# Mutating a minibinder against a GNAT family N-acetyltransferase

Our target is a GNAT family N-acetyltransferase: MTLDAPLPLKEQHRFSDFDCGETSLNEWLNKRAKSNQISGASRTYVVCDNGKVVAFYSLASGGVTSLSCSGNIKRNMPNPIPVVFLARLAVANSHKRRGIGRALVRDAVIRVVAAAETIGIRAFVIHAIDSHAKEFYQSLGFESSPLDPLMLMATLTSLRLNLVEKI

Our starting binder is: MKVLDKAKYKNTLIVLSEDEYGDKYLSFYYFGKGKYEKITPFFQLSEKIIKKRGLNIAKRLDKMLQ

Predicted starting complex, target first:
Amino acid sequence: MTLDAPLPLKEQHRFSDFDCGETSLNEWLNKRAKSNQISGASRTYVVCDNGKVVAFYSLASGGVTSLSCSGNIKRNMPNPIPVVFLARLAVANSHKRRGIGRALVRDAVIRVVAAAETIGIRAFVIHAIDSHAKEFYQSLGFESSPLDPLMLMATLTSLRLNLVEKI
Amino acid sequence: MKVLDKAKYKNTLIVLSEDEYGDKYLSFYYFGKGKYEKITPFFQLSEKIIKKRGLNIAKRLDKMLQ
């Protein structure tokens, strides 16, 4: 089974039976994602299998306090520092252990780097759920917050360098 | 914004709150230093995990601000 790259959530996408094993994420997709897409509170991207949503992530803009950031990130920046969050990421139980989660993170990085050419974004921020996820984000150029080691941040400059580096 | 829970670690009051979108926040009031720190929303994490993160953050704040 070959899956396409993530697409923006649209009306025709089916997700009423989506189950990633986490009730809060299942409920958010079913109850909040569409209205937040319309209002602009977040942007959700989905992976479909035969028109049915099997994975998603969402991006939200916001700010982080200077105390959460290393000196490199916060220097000469307003407080709060303007950022984008990888707010949510889920893979349906039926599609787990196929590398989809990591592919979603990579897609999100590419998308945020592209968006930063148009609007002011200092950093991309992710809350890691465990040390395994943290190690993966660190391999992409993210660094821990001094205030919360599982809050990972990368400047757009760092992300661009990691995407351009071929070897 | 509604308060879901409060906790204390030494001179730090930790407040867990939720906005109208269901996003959760931690706020820290550090009495001895007059500091306030609001951590940006915790997307997708359970209340239990956020509370554990909050205690660890309060410990770090106490150490940083001594």

Every structure and outcome here comes from computational prediction, and none from an assay.

## Ile39Thr, Gln44Ile, Arg53Lys

We begin with binder Ile39, which grazes the target, and Gln44, which lies against target Leu25 and Arg88. Binder Arg53 hydrogen-bonds to target His127 and forms a salt bridge with Asp148. The design scores far below the parent sequence, with no reliable placement on the target. Lysine keeps the charge but perhaps not arginine's hydrogen-bond geometry, though any of the mutations could be responsible.

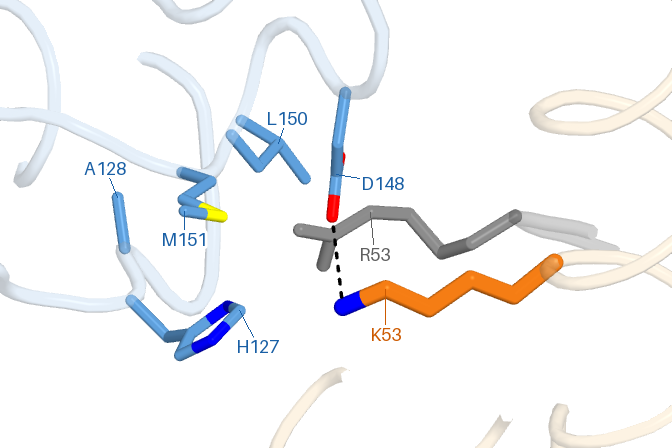
Arg53Lys near target His127 and Asp148, with the old side chain gray, the new one orange and target residues blue. Only one of the repeated predictions is pictured each time, with dashes for its possible hydrogen bonds; a bond that most other predictions lack is treated as absent in the text.

## Asp23Phe, Pro41Gly, Arg60Trp

Binder Asp23 pairs with target Arg88, Pro41 brushes His127, and Arg60 rests on Leu147 and Pro149. Predicted affinity decreases sharply, and the pose becomes uncertain. Losing a charge pair or loosening the strand with glycine might each explain it.

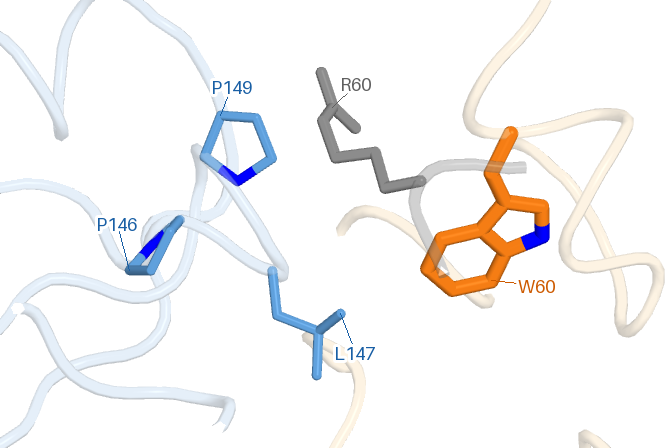
Arg60Trp, laid onto the parent pose, near target Leu147 and Pro149.

## Glu20Gln, Arg53Gln, Ile57Lys

Besides Arg53, this changes binder Glu20, whose backbone bonds to target Arg32, and Ile57, which covers Leu147 and Asp148. The design ranks much lower and finds no convincing pose. Glutamine cannot keep the salt bridge, and lysine may suit a leucine neighbor poorly.

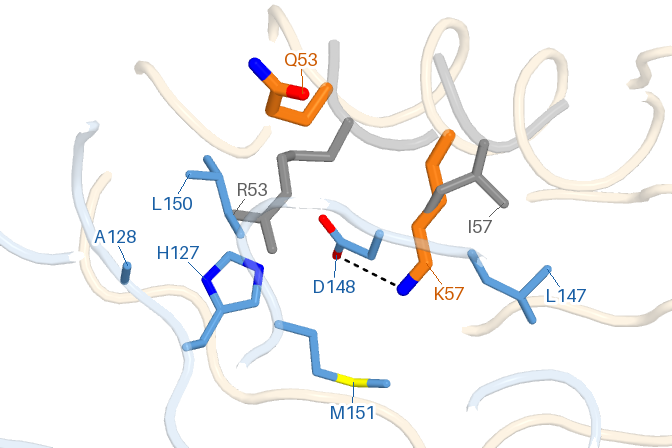
Arg53Gln and Ile57Lys near target His127, Leu147 and Asp148.

## Glu37Arg, Ile39Met, Phe42Ala

Binder Glu37 hydrogen-bonds to target Thr65, Ile39 skims Ser68 and Leu147, and Phe42 leans on His127. The modelled interaction gets far weaker. With no dependable structure, we cannot separate the charge reversal from the other changes.

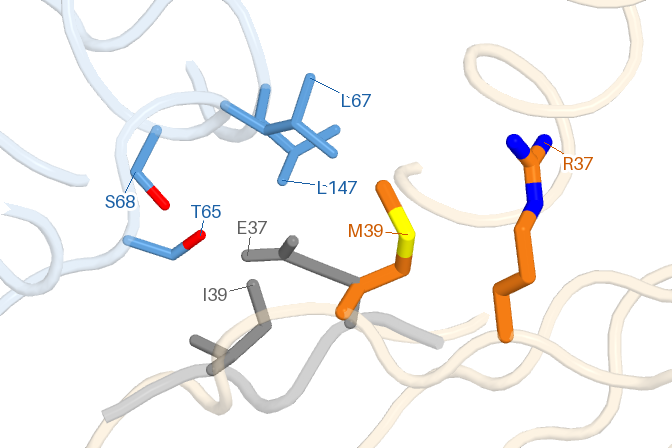
Glu37Arg and Ile39Met, laid onto the parent pose, near target Thr65, Leu67 and Leu147.

## Phe42Met

Now only binder Phe42, the ring against target His127, changes. The design scores level with the parent sequence, which we keep. Methionine takes over the contact, and binder Tyr21 gains one with target Asn36. Apparently a sizeable nonpolar side chain can do this job without a ring.

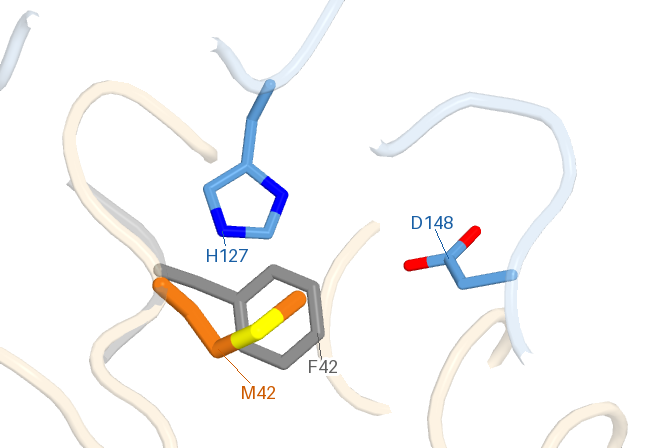
Phe42Met beside target His127 and Asp148.

## Tyr21His, Phe42Asn, Phe43Ile

Along with Phe42, we change binder Tyr21, at the fringe of target Arg32 and Asn36, and Phe43, seated on Phe85, Ala87 and Arg88. The combination is expected to hurt. Its placement is unreliable, possibly because both neighboring rings give way to smaller side chains.

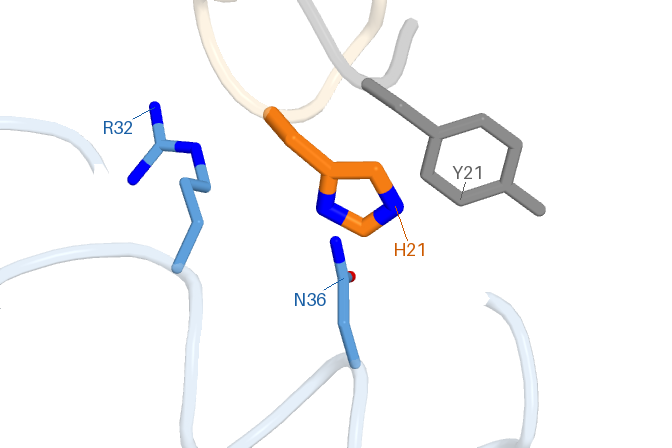
Tyr21His near target Arg32 and Asn36.

## Arg53Met

Here binder Arg53, the partner of target His127, Asp148 and Leu150, changes alone. Predicted affinity decreases steeply, and the model cannot settle on a pose. Methionine is long but uncharged, so arginine's polar tip is probably what matters.

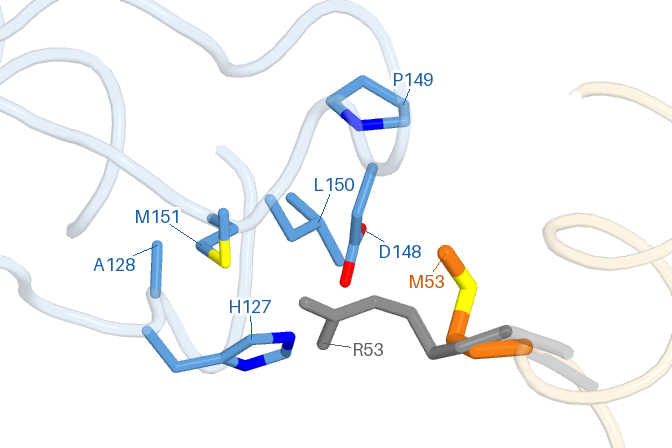
Arg53Met among target His127, Asp148 and Leu150.

## Tyr21Glu, Phe42Gly, Phe43Tyr

We return to binder Tyr21 near target Arg32, Phe42 on His127, and Phe43 on Phe85 and Ala87. This design ranks lower, without a trustworthy pose. Glycine removes a packing side chain, and tyrosine may push a hydroxyl into a nonpolar spot.

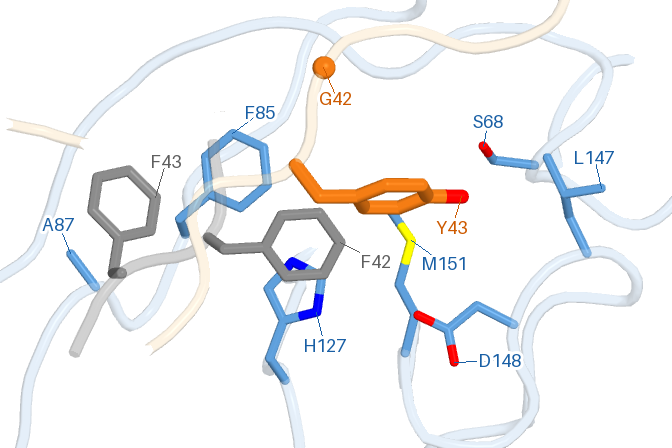
Phe43Tyr and Phe42Gly, laid onto the parent pose, near target Phe85, Ala87 and His127.

## Thr40Val, Gln44Asn, Leu45Phe

Binder Thr40 touches target Val64 and Phe85, Gln44 bonds to the Leu89 backbone, and Leu45 meets Ile129. The design scores above the parent sequence and replaces it.

Binder Asn44 now hydrogen-bonds to target Arg88 and, through its backbone, to Ser24, while lying against Leu25 and Trp28. Binder Phe45 spans target His127 and Ile129, and Arg53 gains a bond to the Leu150 backbone. Binder Val40 makes little contact, so the shorter amide and broader ring are plausible contributors, though neither is tested alone.

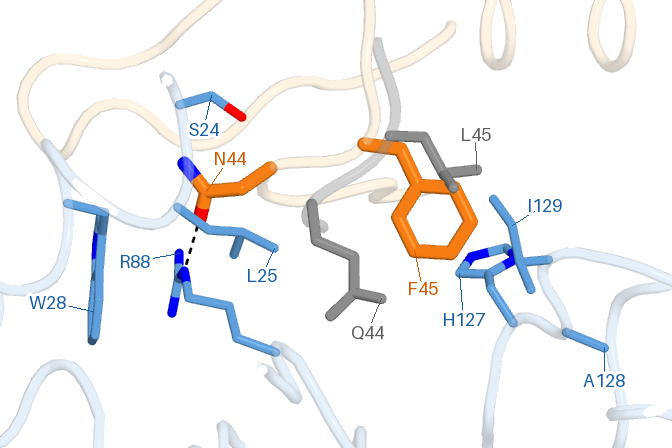
Gln44Asn and Leu45Phe near target Ser24, Trp28, Arg88, His127 and Ile129.

## Lys38Phe

Binder Lys38 rests only on target Thr65. With phenylalanine there, the modelled interaction gets much stronger, and this becomes the parent sequence. The ring keeps Thr65 and also reaches target Leu67 and Leu147. It likely buries a greasy patch that a charged, flexible lysine leaves exposed.

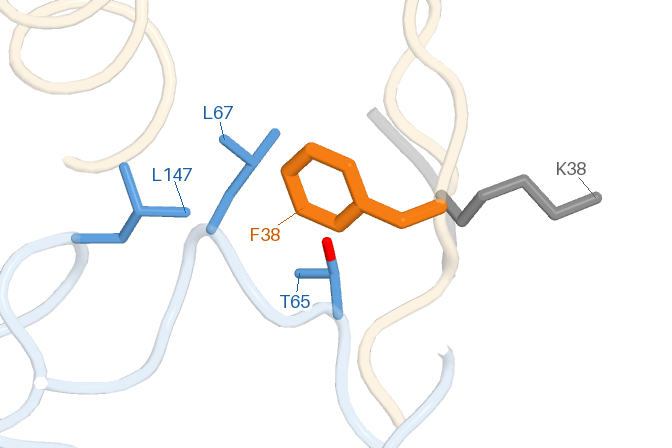
Lys38Phe beside target Thr65, Leu67 and Leu147.

## Glu20Asp, Asp23Tyr, Arg53Ala

Binder Glu20 and Asp23 engage target Arg32 and Arg88, while Arg53 ties together His127, Ala128, Asp148 and Leu150. The design ranks far lower. Binder Ala53 retains only target Leu150, Asp20 slips from Arg32, and Asn44 loses its hydrogen bonds. Binder Tyr23 bonds to target Asn36, but that probably cannot repay the lost salt bridges.

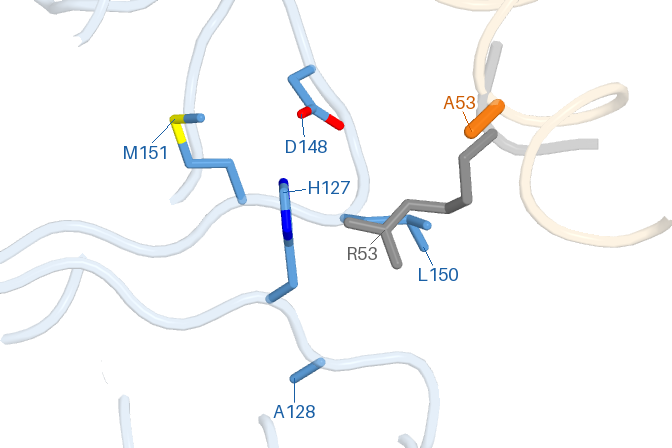
Arg53Ala near target His127, Asp148 and Leu150.

## Pro41Arg

In the current parent sequence, binder Pro41 sits against target Phe85, and its backbone bonds to His127. Arginine here is expected to hurt badly, and no firm pose emerges. Is it simply too big, or does proline offer something particular?

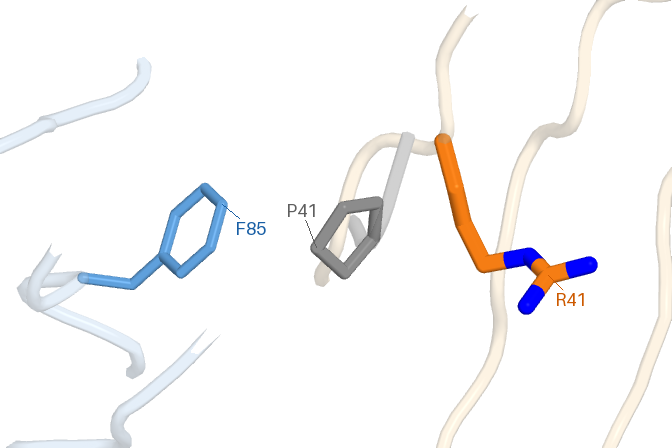
Pro41Arg, laid onto the parent pose, beside target Phe85.

## Pro41Ala

The same binder proline on target Phe85 now becomes alanine. This design also scores far below the parent sequence and lacks a reliable pose. Bulk therefore cannot explain both results. Proline's ring probably fits Phe85 while shaping the backbone for its bond to His127.

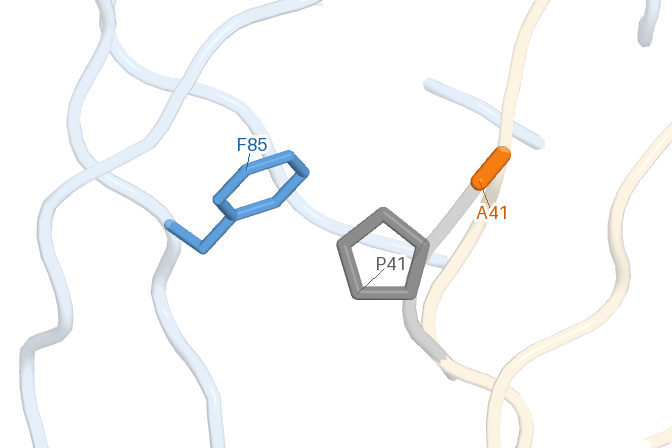
Pro41Ala, laid onto the parent pose, beside target Phe85.

## Asp23Asn, Ile39Ser, Ile49Tyr

Binder Asp23 pairs with target Arg88, Ile39 has no lasting contact, and Ile49 touches Ile129. Predicted affinity is essentially unchanged, so the parent sequence stays. Binder Asn23 still hydrogen-bonds to target Arg88. Binder Tyr49 gains a bond to the target's Ala128 backbone, while Arg53 loses its bonds to that backbone and Leu150's, perhaps an even trade.

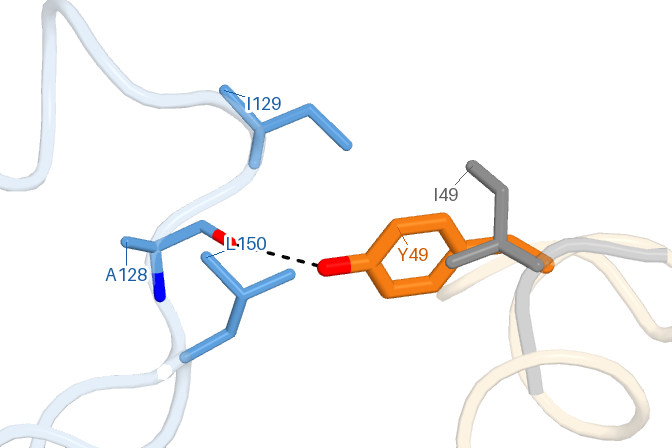
Ile49Tyr near target Ala128, Ile129 and Leu150.

## Asn44Ala, Arg60Tyr, Met64Tyr

Binder Asn44 bonds to target Ser24 and Arg88, Arg60 covers Leu147 and Pro149, and Met64 meets Leu67 and Leu147. The modelled interaction gets weaker. Binder Ala44 keeps only the backbone bond and some packing, Tyr60 shifts toward target Pro146, and Tyr64 loses steady contact. Binder Leu61 also leaves target Leu147, suggesting the helix fits less snugly.

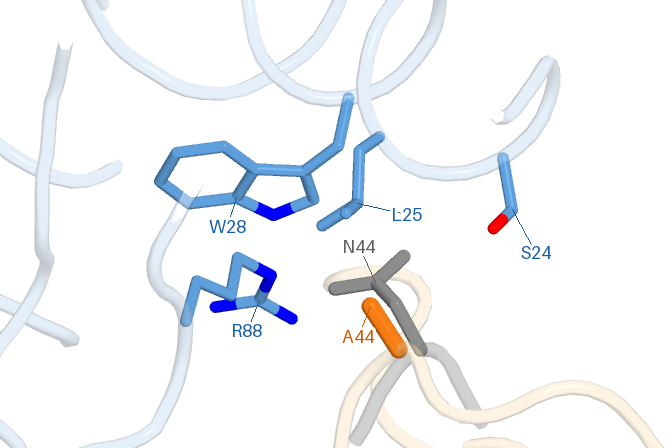
Asn44Ala near target Ser24, Leu25, Trp28 and Arg88.

## Val40Gln, Asn44Glu, Arg53Met

Binder Val40 only brushes target His127 and Met151, whereas Asn44 and Arg53 hold Arg88 and Asp148. The design ranks lower. Binder Gln40 bonds to target Asp148 and Glu44 to the Leu89 backbone, but Met53 merely touches His127, and the backbone bonds from Glu20 and Pro41 disappear. The new bonds seem too little to replace the old network.

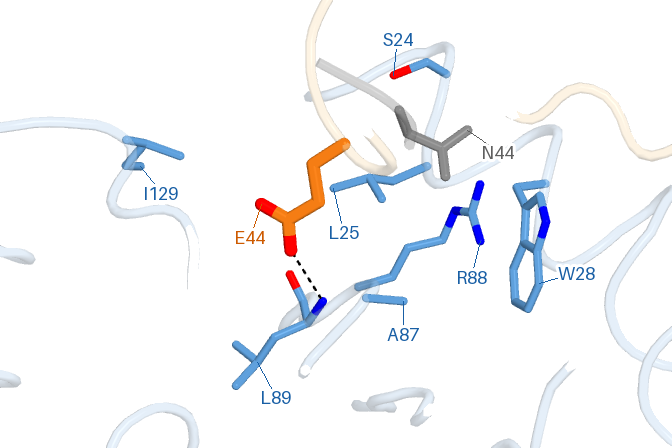
Asn44Glu near target Leu25, Arg88 and Leu89.

## Asp23Asn, Tyr25Trp, Gln66Glu

Binder Asp23 has its salt bridge to target Arg88, while Tyr25 and Gln66 make no persistent target contact. Predicted affinity increases, and all three mutations carry forward. Binder Asn23 hydrogen-bonds to target Arg88, and the other two remain uninvolved. The contacts do not explain the gain, especially as Asn23 also appeared in a neutral design.

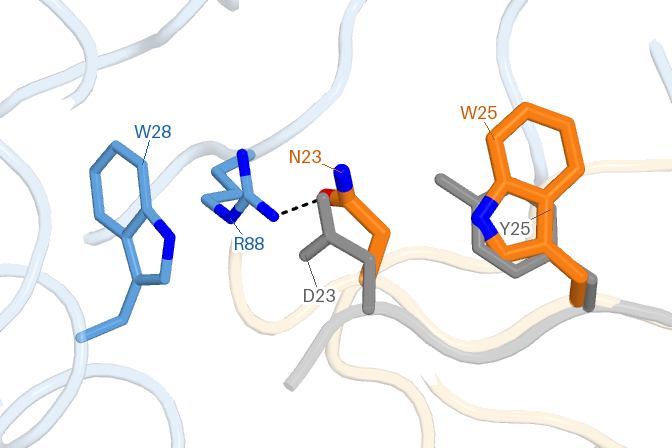
Asp23Asn and Tyr25Trp near target Trp28 and Arg88.

## Glu20Ser, Phe42Glu, Ile49Leu

Binder Glu20 bonds through its backbone to target Arg32, Phe42 rests on His127, and Ile49 grazes Ile129. The design scores far below the parent sequence and cannot be placed with confidence. One suspect is the glutamate, which swaps nonpolar packing for a negative charge near target Asp148.

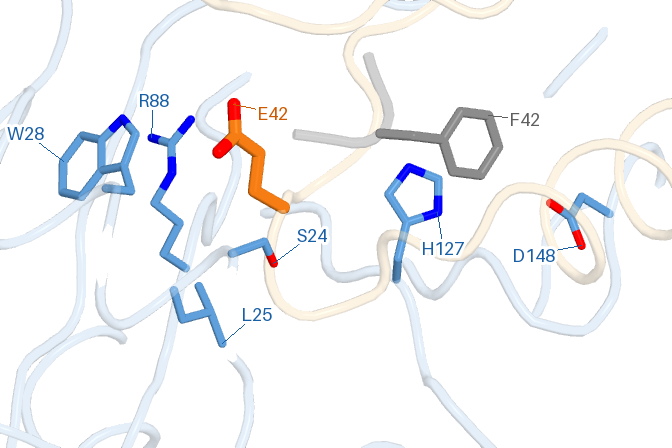
Phe42Glu, laid onto the parent pose, with target Arg88, His127 and Asp148.

## Glu20Asp, Phe43Asp, Arg60Gln

Binder Glu20 holds target Arg32, Phe43 covers Phe85, Ala87 and Arg88, and Arg60 lies on Leu147 and Pro149. Predicted affinity decreases greatly. Binder Asp20 keeps its bond, and Gln60 gains one to the target's Pro146 backbone. Binder Asp43 forms a salt bridge with target Arg88 but abandons Phe85 and Ala87, and Asn44 loses its hydrogen bonds. A new charge pair seems a poor substitute for that ring.

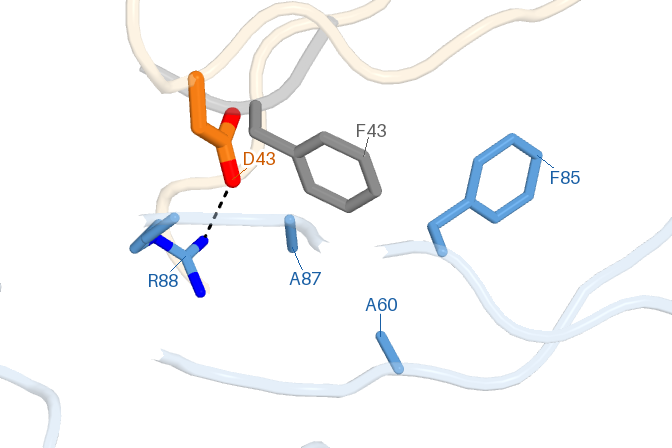
Phe43Asp near target Phe85, Ala87 and Arg88.

## What this target wants from a binder

The best design carries Asp23Asn, Tyr25Trp, Lys38Phe, Thr40Val, Gln44Asn, Leu45Phe and Gln66Glu. It ranks far higher than the start, with a confidently predicted interface.

Its sequence is: MKVLDKAKYKNTLIVLSEDEYGNKWLSFYYFGKGKYEFIVPFFNFSEKIIKKRGLNIAKRLDKMLE

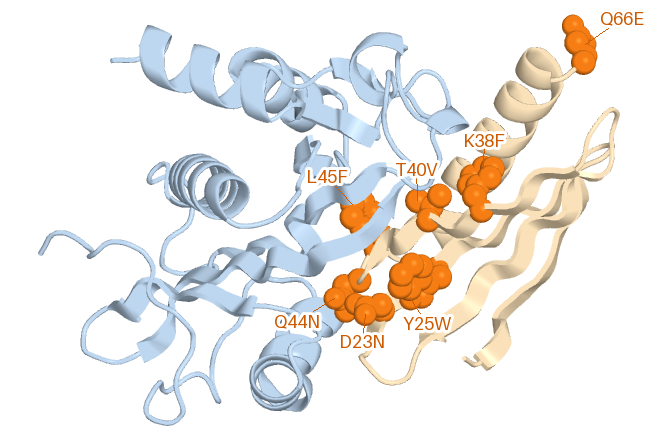
The final complex, with the target pale blue, the binder pale orange and the mutated side chains as orange spheres.

The clearest lessons come from single mutations. The predictions favor a ring at binder position 38, over target Thr65, Leu67 and Leu147. They favor proline at 41, against target Phe85 and His127, and arginine at 53, engaging His127 and Asp148. Position 42 accepts phenylalanine or methionine.

Combined mutations give softer evidence. They favor phenylalanine at binder position 43, on target Phe85 and Ala87, and at 45, on His127 and Ile129. Asparagines at 23 and 44 suit target Arg88, and the helix retains Ile57, Arg60, Leu61 and Met64 around target Leu147.

The predictions argue against replacing binder Pro41 or Arg53, against small or polar residues at 42 and 43, and against giving up nonpolar packing for an extra hydrogen bond or salt bridge.